# Fitting a nanobody to a bacteriocin immunity protein

A surface that mixes nonpolar side chains with positive charges poses a problem: a partner must cover the former without stranding the latter away from water. The target, a bacteriocin immunity protein from an unclassified Lactobacillus, presented such a mixture on a largely helical site.

Target sequence: MSTKKAAANLLNIVNTSLDSNLSIDEYNIILLAKKRLEKQEYLPSIANSMKSSLTPLAIKQQLSPAGRKLYRELLSPEFSDHQLGYGITQIFH

Starting nanobody: QVQLVESGGGLVQPGGSLRLSCAASGRGFSTLIMNWVRQPPGKGLEWVSGILPDGSQAVYADSVEGRFTIIRDNDKKMVYLQMTSLKTEDTAVYYCAKDNLGDEDDDEPSISEGQGTQVTVSS

This is the structural model for those sequences.
Amino acid sequence: MSTKKAAANLLNIVNTSLDSNLSIDEYNIILLAKKRLEKQEYLPSIANSMKSSLTPLAIKQQLSPAGRKLYRELLSPEFSDHQLGYGITQIFH
Amino acid sequence: QVQLVESGGGLVQPGGSLRLSCAASGRGFSTLIMNWVRQPPGKGLEWVSGILPDGSQAVYADSVEGRFTIIRDNDKKMVYLQMTSLKTEDTAVYYCAKDNLGDEDDDEPSISEGQGTQVTVSS
Repeated sequence: MSTKKAAANLLNIVNTSLDSNLSIDEYNIILLAKKRLEKQEYLPSIANSMKSSLTPLAIKQQLSPAGRKLYRELLSPEFSDHQLGYGITQIFH
Repeated sequence: QVQLVESGGGLVQPGGSLRLSCAASGRGFSTLIMNWVRQPPGKGLEWVSGILPDGSQAVYADSVEGRFTIIRDNDKKMVYLQMTSLKTEDTAVYYCAKDNLGDEDDDEPSISEGQGTQVTVSS
């Protein structure tokens, strides 16, 4: 999947998630990603940052149904480091 | 489907250490988020710790952080909970649990169907 197509797909997924019932932590993480996507920032950085921020919530079973769906999408091959051509250290919070 | 069996519990004094084991059987262990949960006497289930499928990140409940370490070994299909500096409030039956985020049909965390392993910290 091209980076341009992947960015558009991720923005659609993010917009759908923001229309859902999210916790405040999920909302803030996803809203930040939306703003970065709209500014056309570097897609692998956005995807990896969102994954790392949501990961503690996923492990703690604190993701909403919409948050679990988004997180599952981020784990898919379309957003893997290898597919996006991004091989730098992930940032964890 | 993955089946989980806990072991390694016992009676220990405050300040002591134990290591719990969770043996998995079946396919797909390496794709699961794995957790430890516990049930203190007369109380409901309490989440303790969890670890990503590849082991790259673990998180802990505030009450155990710094004292407990979750470890997984995907080759042996094992999860461990290394407990140190045990307190009387750690007394509980401990269960391992799985969460398969990659499968919409199995999209809920599920606790082991076994009896768990009893940890008793006596003052």

All structures and effects were computed, and none was measured by experiment. Residues are numbered sequentially along each chain, not by antibody convention. Each mutant was compared with the best binder so far, called the working design.

## 1. N35S and E108G

In the starting binder, N35 grazed target I59 and Q61, and E108 grazed target R68. After both swaps, the binder was predicted to bind far tighter, and it became the working design.

S35 hydrogen-bonded to target Q61, binder W47 bonded to the backbone of target I59, and binder Q57 settled against that isoleucine. Salt bridges from binder E104 and D107 to target R72 and R68, respectively, disappeared. The smaller residues may have allowed a closer fit, though neither swap was tested alone.

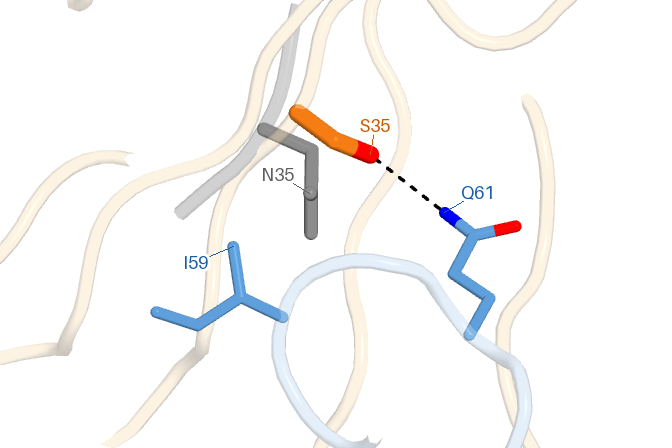
N35S beside target I59 and Q61, with the old side chain gray, the new one orange and target residues blue. Each close-up shows one of several predicted models, with close polar atoms joined by dashes; a bond that most other predictions lack is treated as absent in the text.

## 2. Q57A

Binder Q57 had rested against target I59. The mutant's modelled grip was looser than before. Alanine only brushed target T55 and I59, and binder L101 left target R68. A new salt bridge from binder D103 to target R72 apparently could not repay the lost packing.

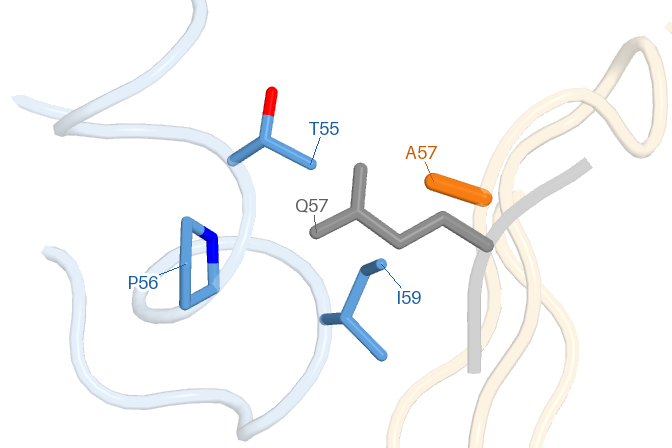
Q57A near target T55, P56 and I59.

## 3. Q57A and A58T

Q57 lay against target I59, whereas the binder's own A58 had no lasting contact. With both swapped, predicted affinity fell. T58 scarcely reached target I59 and seemed no substitute for the glutamine. Binder W47 also lost its hydrogen bond, and L101 its packing against target R68.

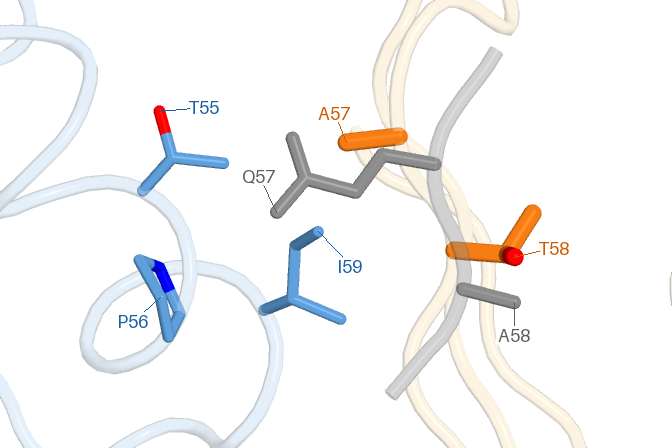
Binder swaps Q57A and A58T with target T55, P56 and I59.

## 4. L101Q and G108S

Binder L101 leaned on target R68 and Y71 and made a backbone hydrogen bond to R72, while G108 skimmed target R68. The computed comparison favored the working design. Q101 kept the Y71 and R72 contacts but released R68, and binder W47 lost its hydrogen bond. Leucine may suit arginine's hydrocarbon stem better than an amide does, although G108S could have contributed.

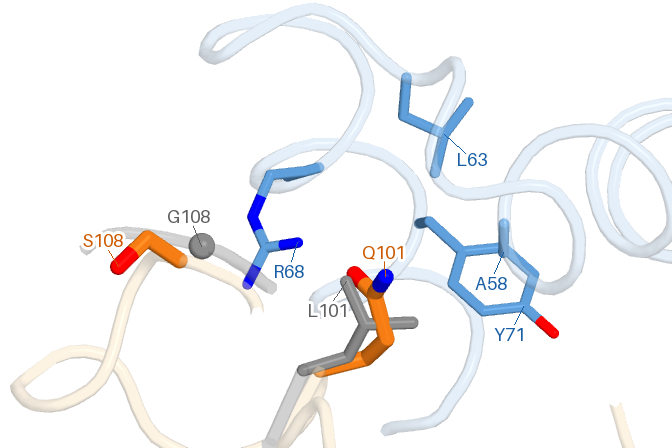
L101Q and G108S among target A58, L63, R68 and Y71.

## 5. I33T and D103W

Binder I33 sat against target A58, and D103 lightly touched target R72. After these swaps, the binder was expected to bind more loosely. T33 merely grazed target I59, W103 gained no firmer contact, and binder L101 lost its bond to target R72. A smaller, polar side chain probably covered the target's alanine poorly.

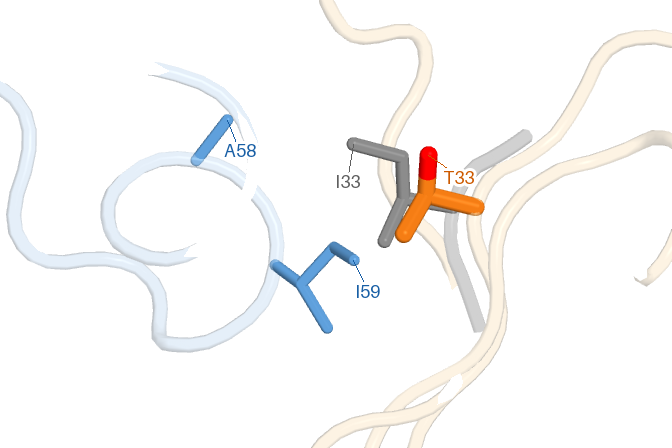
I33T beside target A58 and I59.

## 6. V59T and E104R

Binder V59 covered target I59 and K60, while E104 brushed target R72. This mutant's predicted grip was far looser. T59 kept only I59, and R104 found no steady partner. Binder Q57 and L101 also came away from target I59 and R68, respectively. A hydroxyl in a nonpolar contact, a positive charge near arginine, or both could have been responsible.

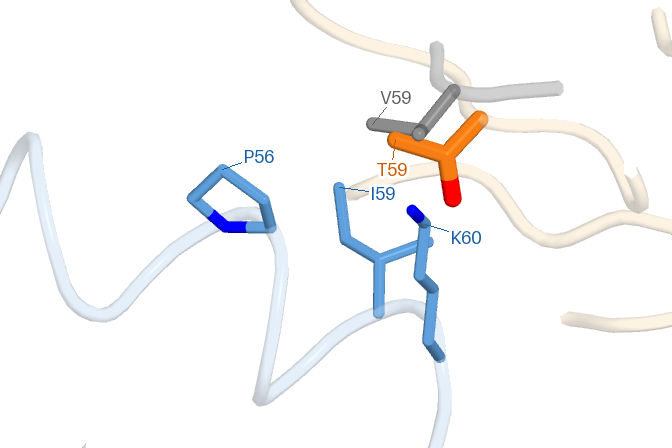
V59T with target P56, I59 and K60.

## 7. D106G and P109N

Binder D106 formed a salt bridge with target R68, and P109 rested on target Q61. When the binder carried both swaps, its computed affinity dropped. Glycine made no steady contact, N109 only skimmed Q61 and R68, and binder L101 slipped off that arginine. Lost charge pairing and lost packing were both plausible causes.

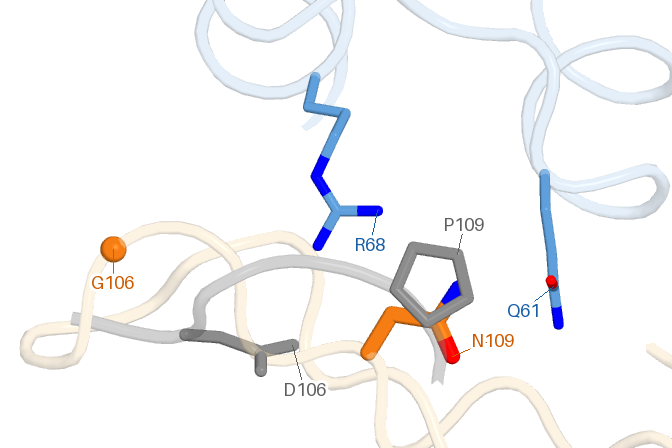
P109N and D106G near target Q61 and R68.

## 8. I33V and D106N

Binder I33 had contacted target A58, and D106 had paired with target R68. In predicted binding, the advantage went to the working design. V33 left A58 and just reached target I59, while neutral N106 gave up the salt bridge. No other contacts changed, suggesting that even a missing carbon or charge could matter.

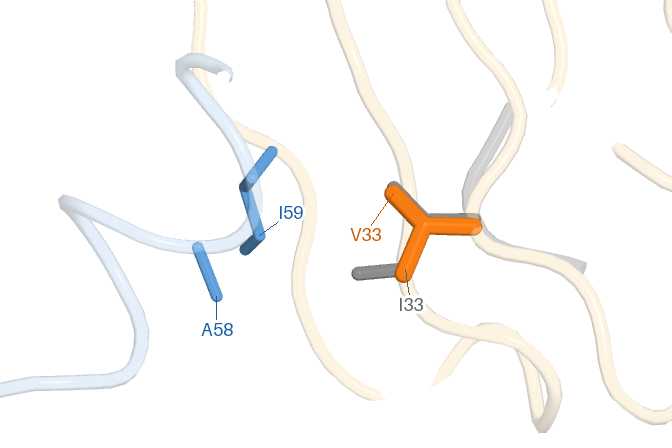
I33V beside target A58 and I59.

## 9. S35E and D106N

Binder S35 hydrogen-bonded to target Q61, and D106 bridged to target R68. After the swaps, modelled binding was weaker. E35 preserved the Q61 bond and binder D107 took over the bridge, but W47 lost its hydrogen bond and L101 its hold on target R68. The longer glutamate may have crowded its neighbors.

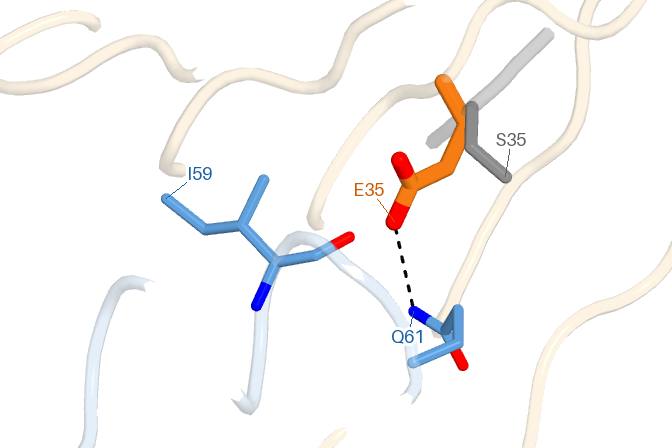
S35E with target I59 and Q61.

## 10. E104F and P109S

Binder E104 lay at the edge of target R72, and P109 against target Q61. The mutant's grip was computed to be looser. F104 found no stable contact, although S109 hydrogen-bonded to Q61 and binder D103 bridged to R72. These polar gains apparently did not offset losing binder W47's hydrogen bond and L101's packing against target R68.

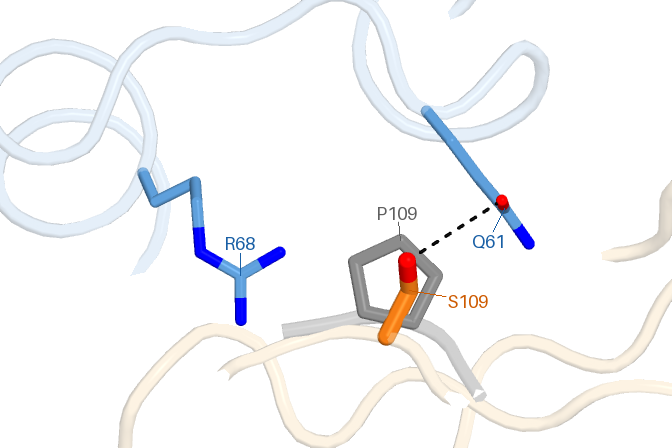
P109S near target Q61 and R68.

## 11. I33Y and P109N

Binder I33 and P109 had fitted against target A58 and Q61, respectively. With both replaced, predicted affinity fell sharply. Y33 reached target I59 and Y71, hydrogen-bonding to the latter, and N109 both touched and bonded to Q61. Yet the A58 contact and binder W47's hydrogen bond vanished, perhaps because the bulky ring disturbed the fit.

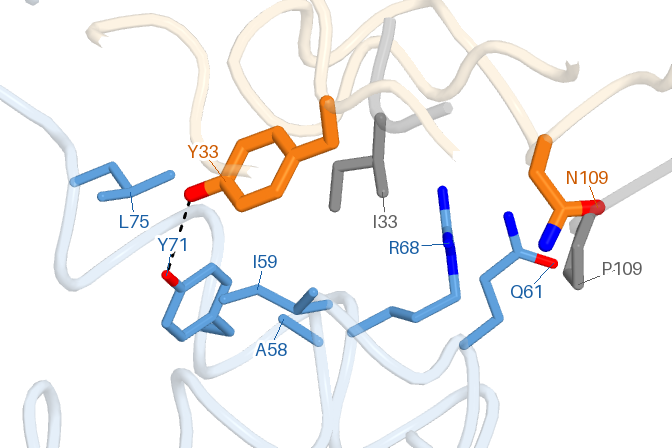
I33Y and P109N among target A58, I59, Q61 and Y71.

## 12. D99Q and G102F

Binder D99 made a salt bridge with target R68, and G102 grazed target R72. The computed comparison strongly favored the working design. Q99 only brushed target A58 and R68, while F102 met target L75. The ion pair was probably worth more than the new nonpolar contact, though replacing glycine might also have strained the loop.

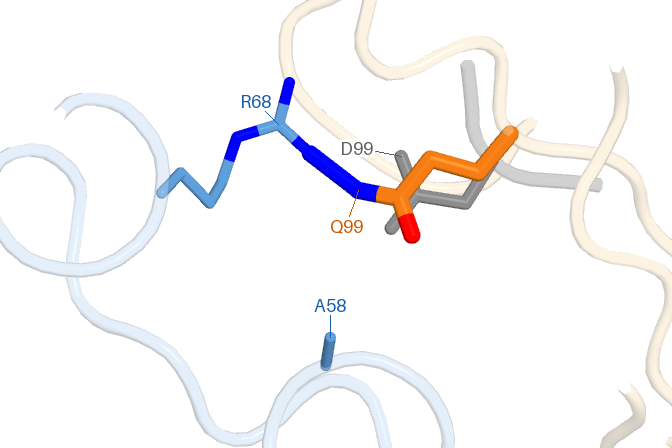
D99Q beside target A58 and R68.

## 13. L52W

Binder L52 lay across target T55 and I59. After the swap, the binder was predicted to bind tighter, and this mutant became the working design, retaining S35 and G108.

W52 kept both contacts and extended to target Y71. Binder I33 gained packing against target I59, and L101 against target L63. The broad indole ring probably joined these neighboring contacts into a more continuous nonpolar patch.

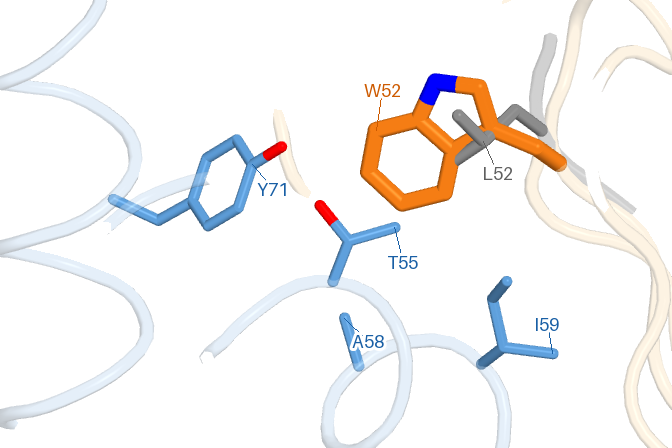
L52W with target T55, A58, I59 and Y71.

## 14. L101V and E104G

Binder L101 now touched target L63, R68 and Y71 and bonded to R72, against which binder E104 rested. The mutant's modelled grip was far looser. The binder shifted position, V101 had no steady contact, G104 hardly reached R72, and W47 lost its hydrogen bond. Valine was plausibly too short to anchor the loop, and glycine may have loosened it further.

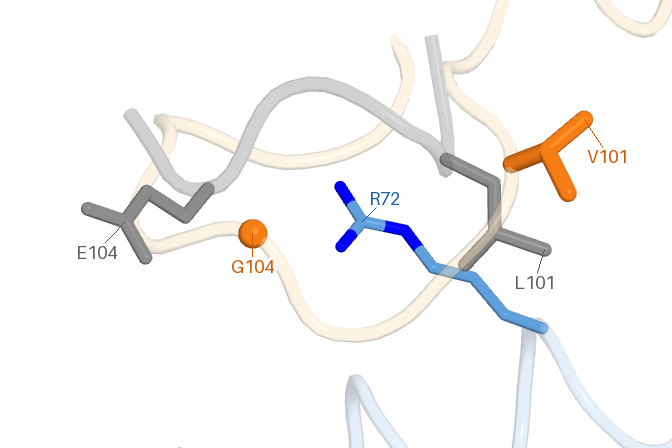
L101V and E104G near target R72, with the old binder laid onto the new pose.

## 15. S35R and E104R

Binder S35 bonded to target Q61, and E104 lay along target R72. With two arginines in their place, expected affinity dropped steeply. R35 engaged Q61 and bonded to the backbone of target A58 and I59, and R104 made a backbone hydrogen bond to R72. However, binder I33 and W47 lost their contacts with I59. Crowding, or added positive charge facing a basic surface, may have outweighed the new bonds.

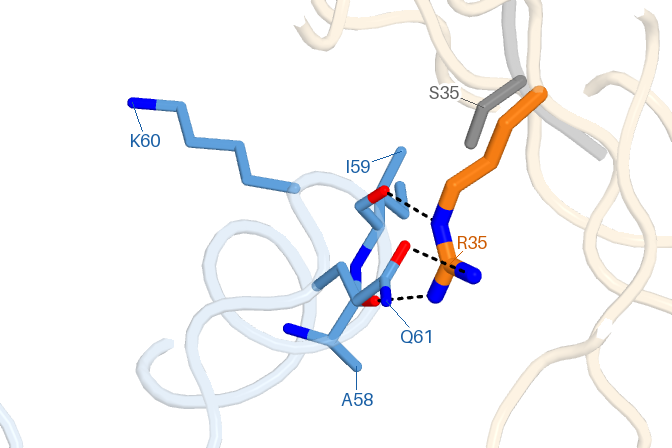
S35R among target A58, I59, K60 and Q61.

## 16. Q57N and G108E

Binder Q57 leaned on target I59, and G108 skimmed target R68. Predicted binding gave the working design a large advantage. Both new residues kept those contacts, binder D107 bridged to target R72, and L101 left target L63. These modest changes did not explain the size of the loss, but the return of E108 hinted that its removal had mattered in the first mutant.

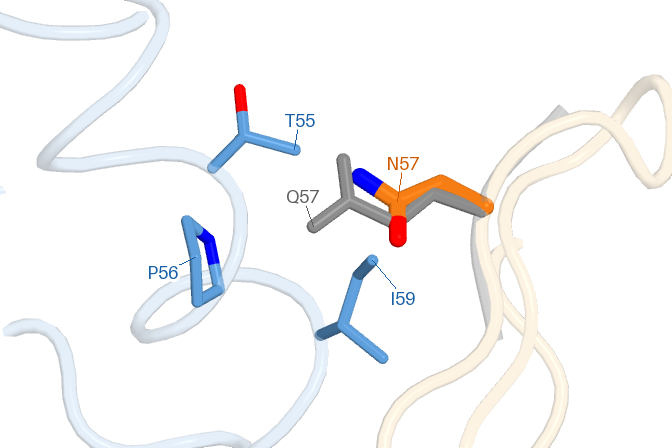
Q57N near target T55, P56 and I59.

## 17. G50T

Binder G50 had made only glancing contact with target I59. After the swap, the binder was predicted to bind far more loosely. It could not be placed reliably on the target, so its contacts were unknown. There may have been no room for a branched side chain here.

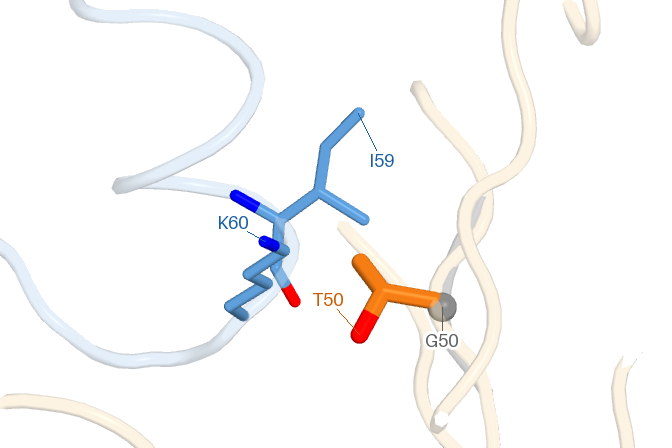
G50T near target I59 and K60, with the mutant laid onto the earlier design's pose.

## What the predictions favored

The best design carried N35S, L52W and E108G. Its interface was modelled with confidence, and its predicted binding was far better than at the start.

Final nanobody: QVQLVESGGGLVQPGGSLRLSCAASGRGFSTLIMSWVRQPPGKGLEWVSGIWPDGSQAVYADSVEGRFTIIRDNDKKMVYLQMTSLKTEDTAVYYCAKDNLGDEDDDGPSISEGQGTQVTVSS

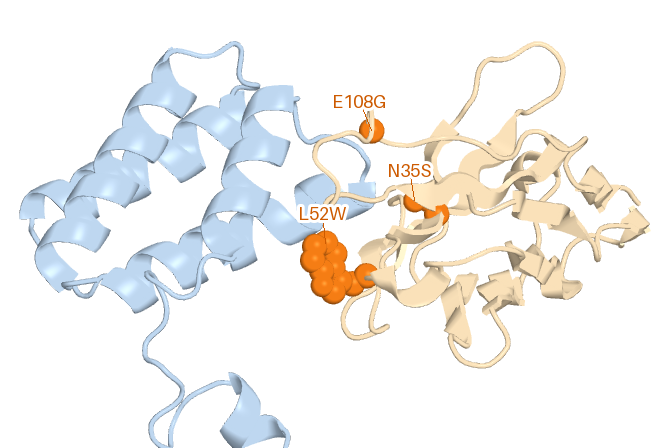
The whole final complex, with the target pale blue, the binder pale orange and side chains that differ from the start as orange spheres.

The predictions favored surrounding target I59 with a largely nonpolar surface: isoleucine at binder position 33, tryptophans at 47 and 52, valine at 59, and glutamine alongside at 57. Target Q61 was best met by a small hydrogen-bonding serine at 35 and proline at 109, with binder W47 bonded to the neighboring backbone. Around target R68 and Y71, the preferred binder had an acidic side chain at 99 and leucine at 101, with glutamate at 104 against target R72.

Changes to avoid included replacing glycine at binder positions 50 or 108, placing long side chains at 35, trimming the nonpolar contacts, neutralizing D99 or D106, and adding arginines. Most were tested in pairs, so their individual costs remained uncertain. Overall, the predictions favored extending the existing packing over adding polar bonds at its expense.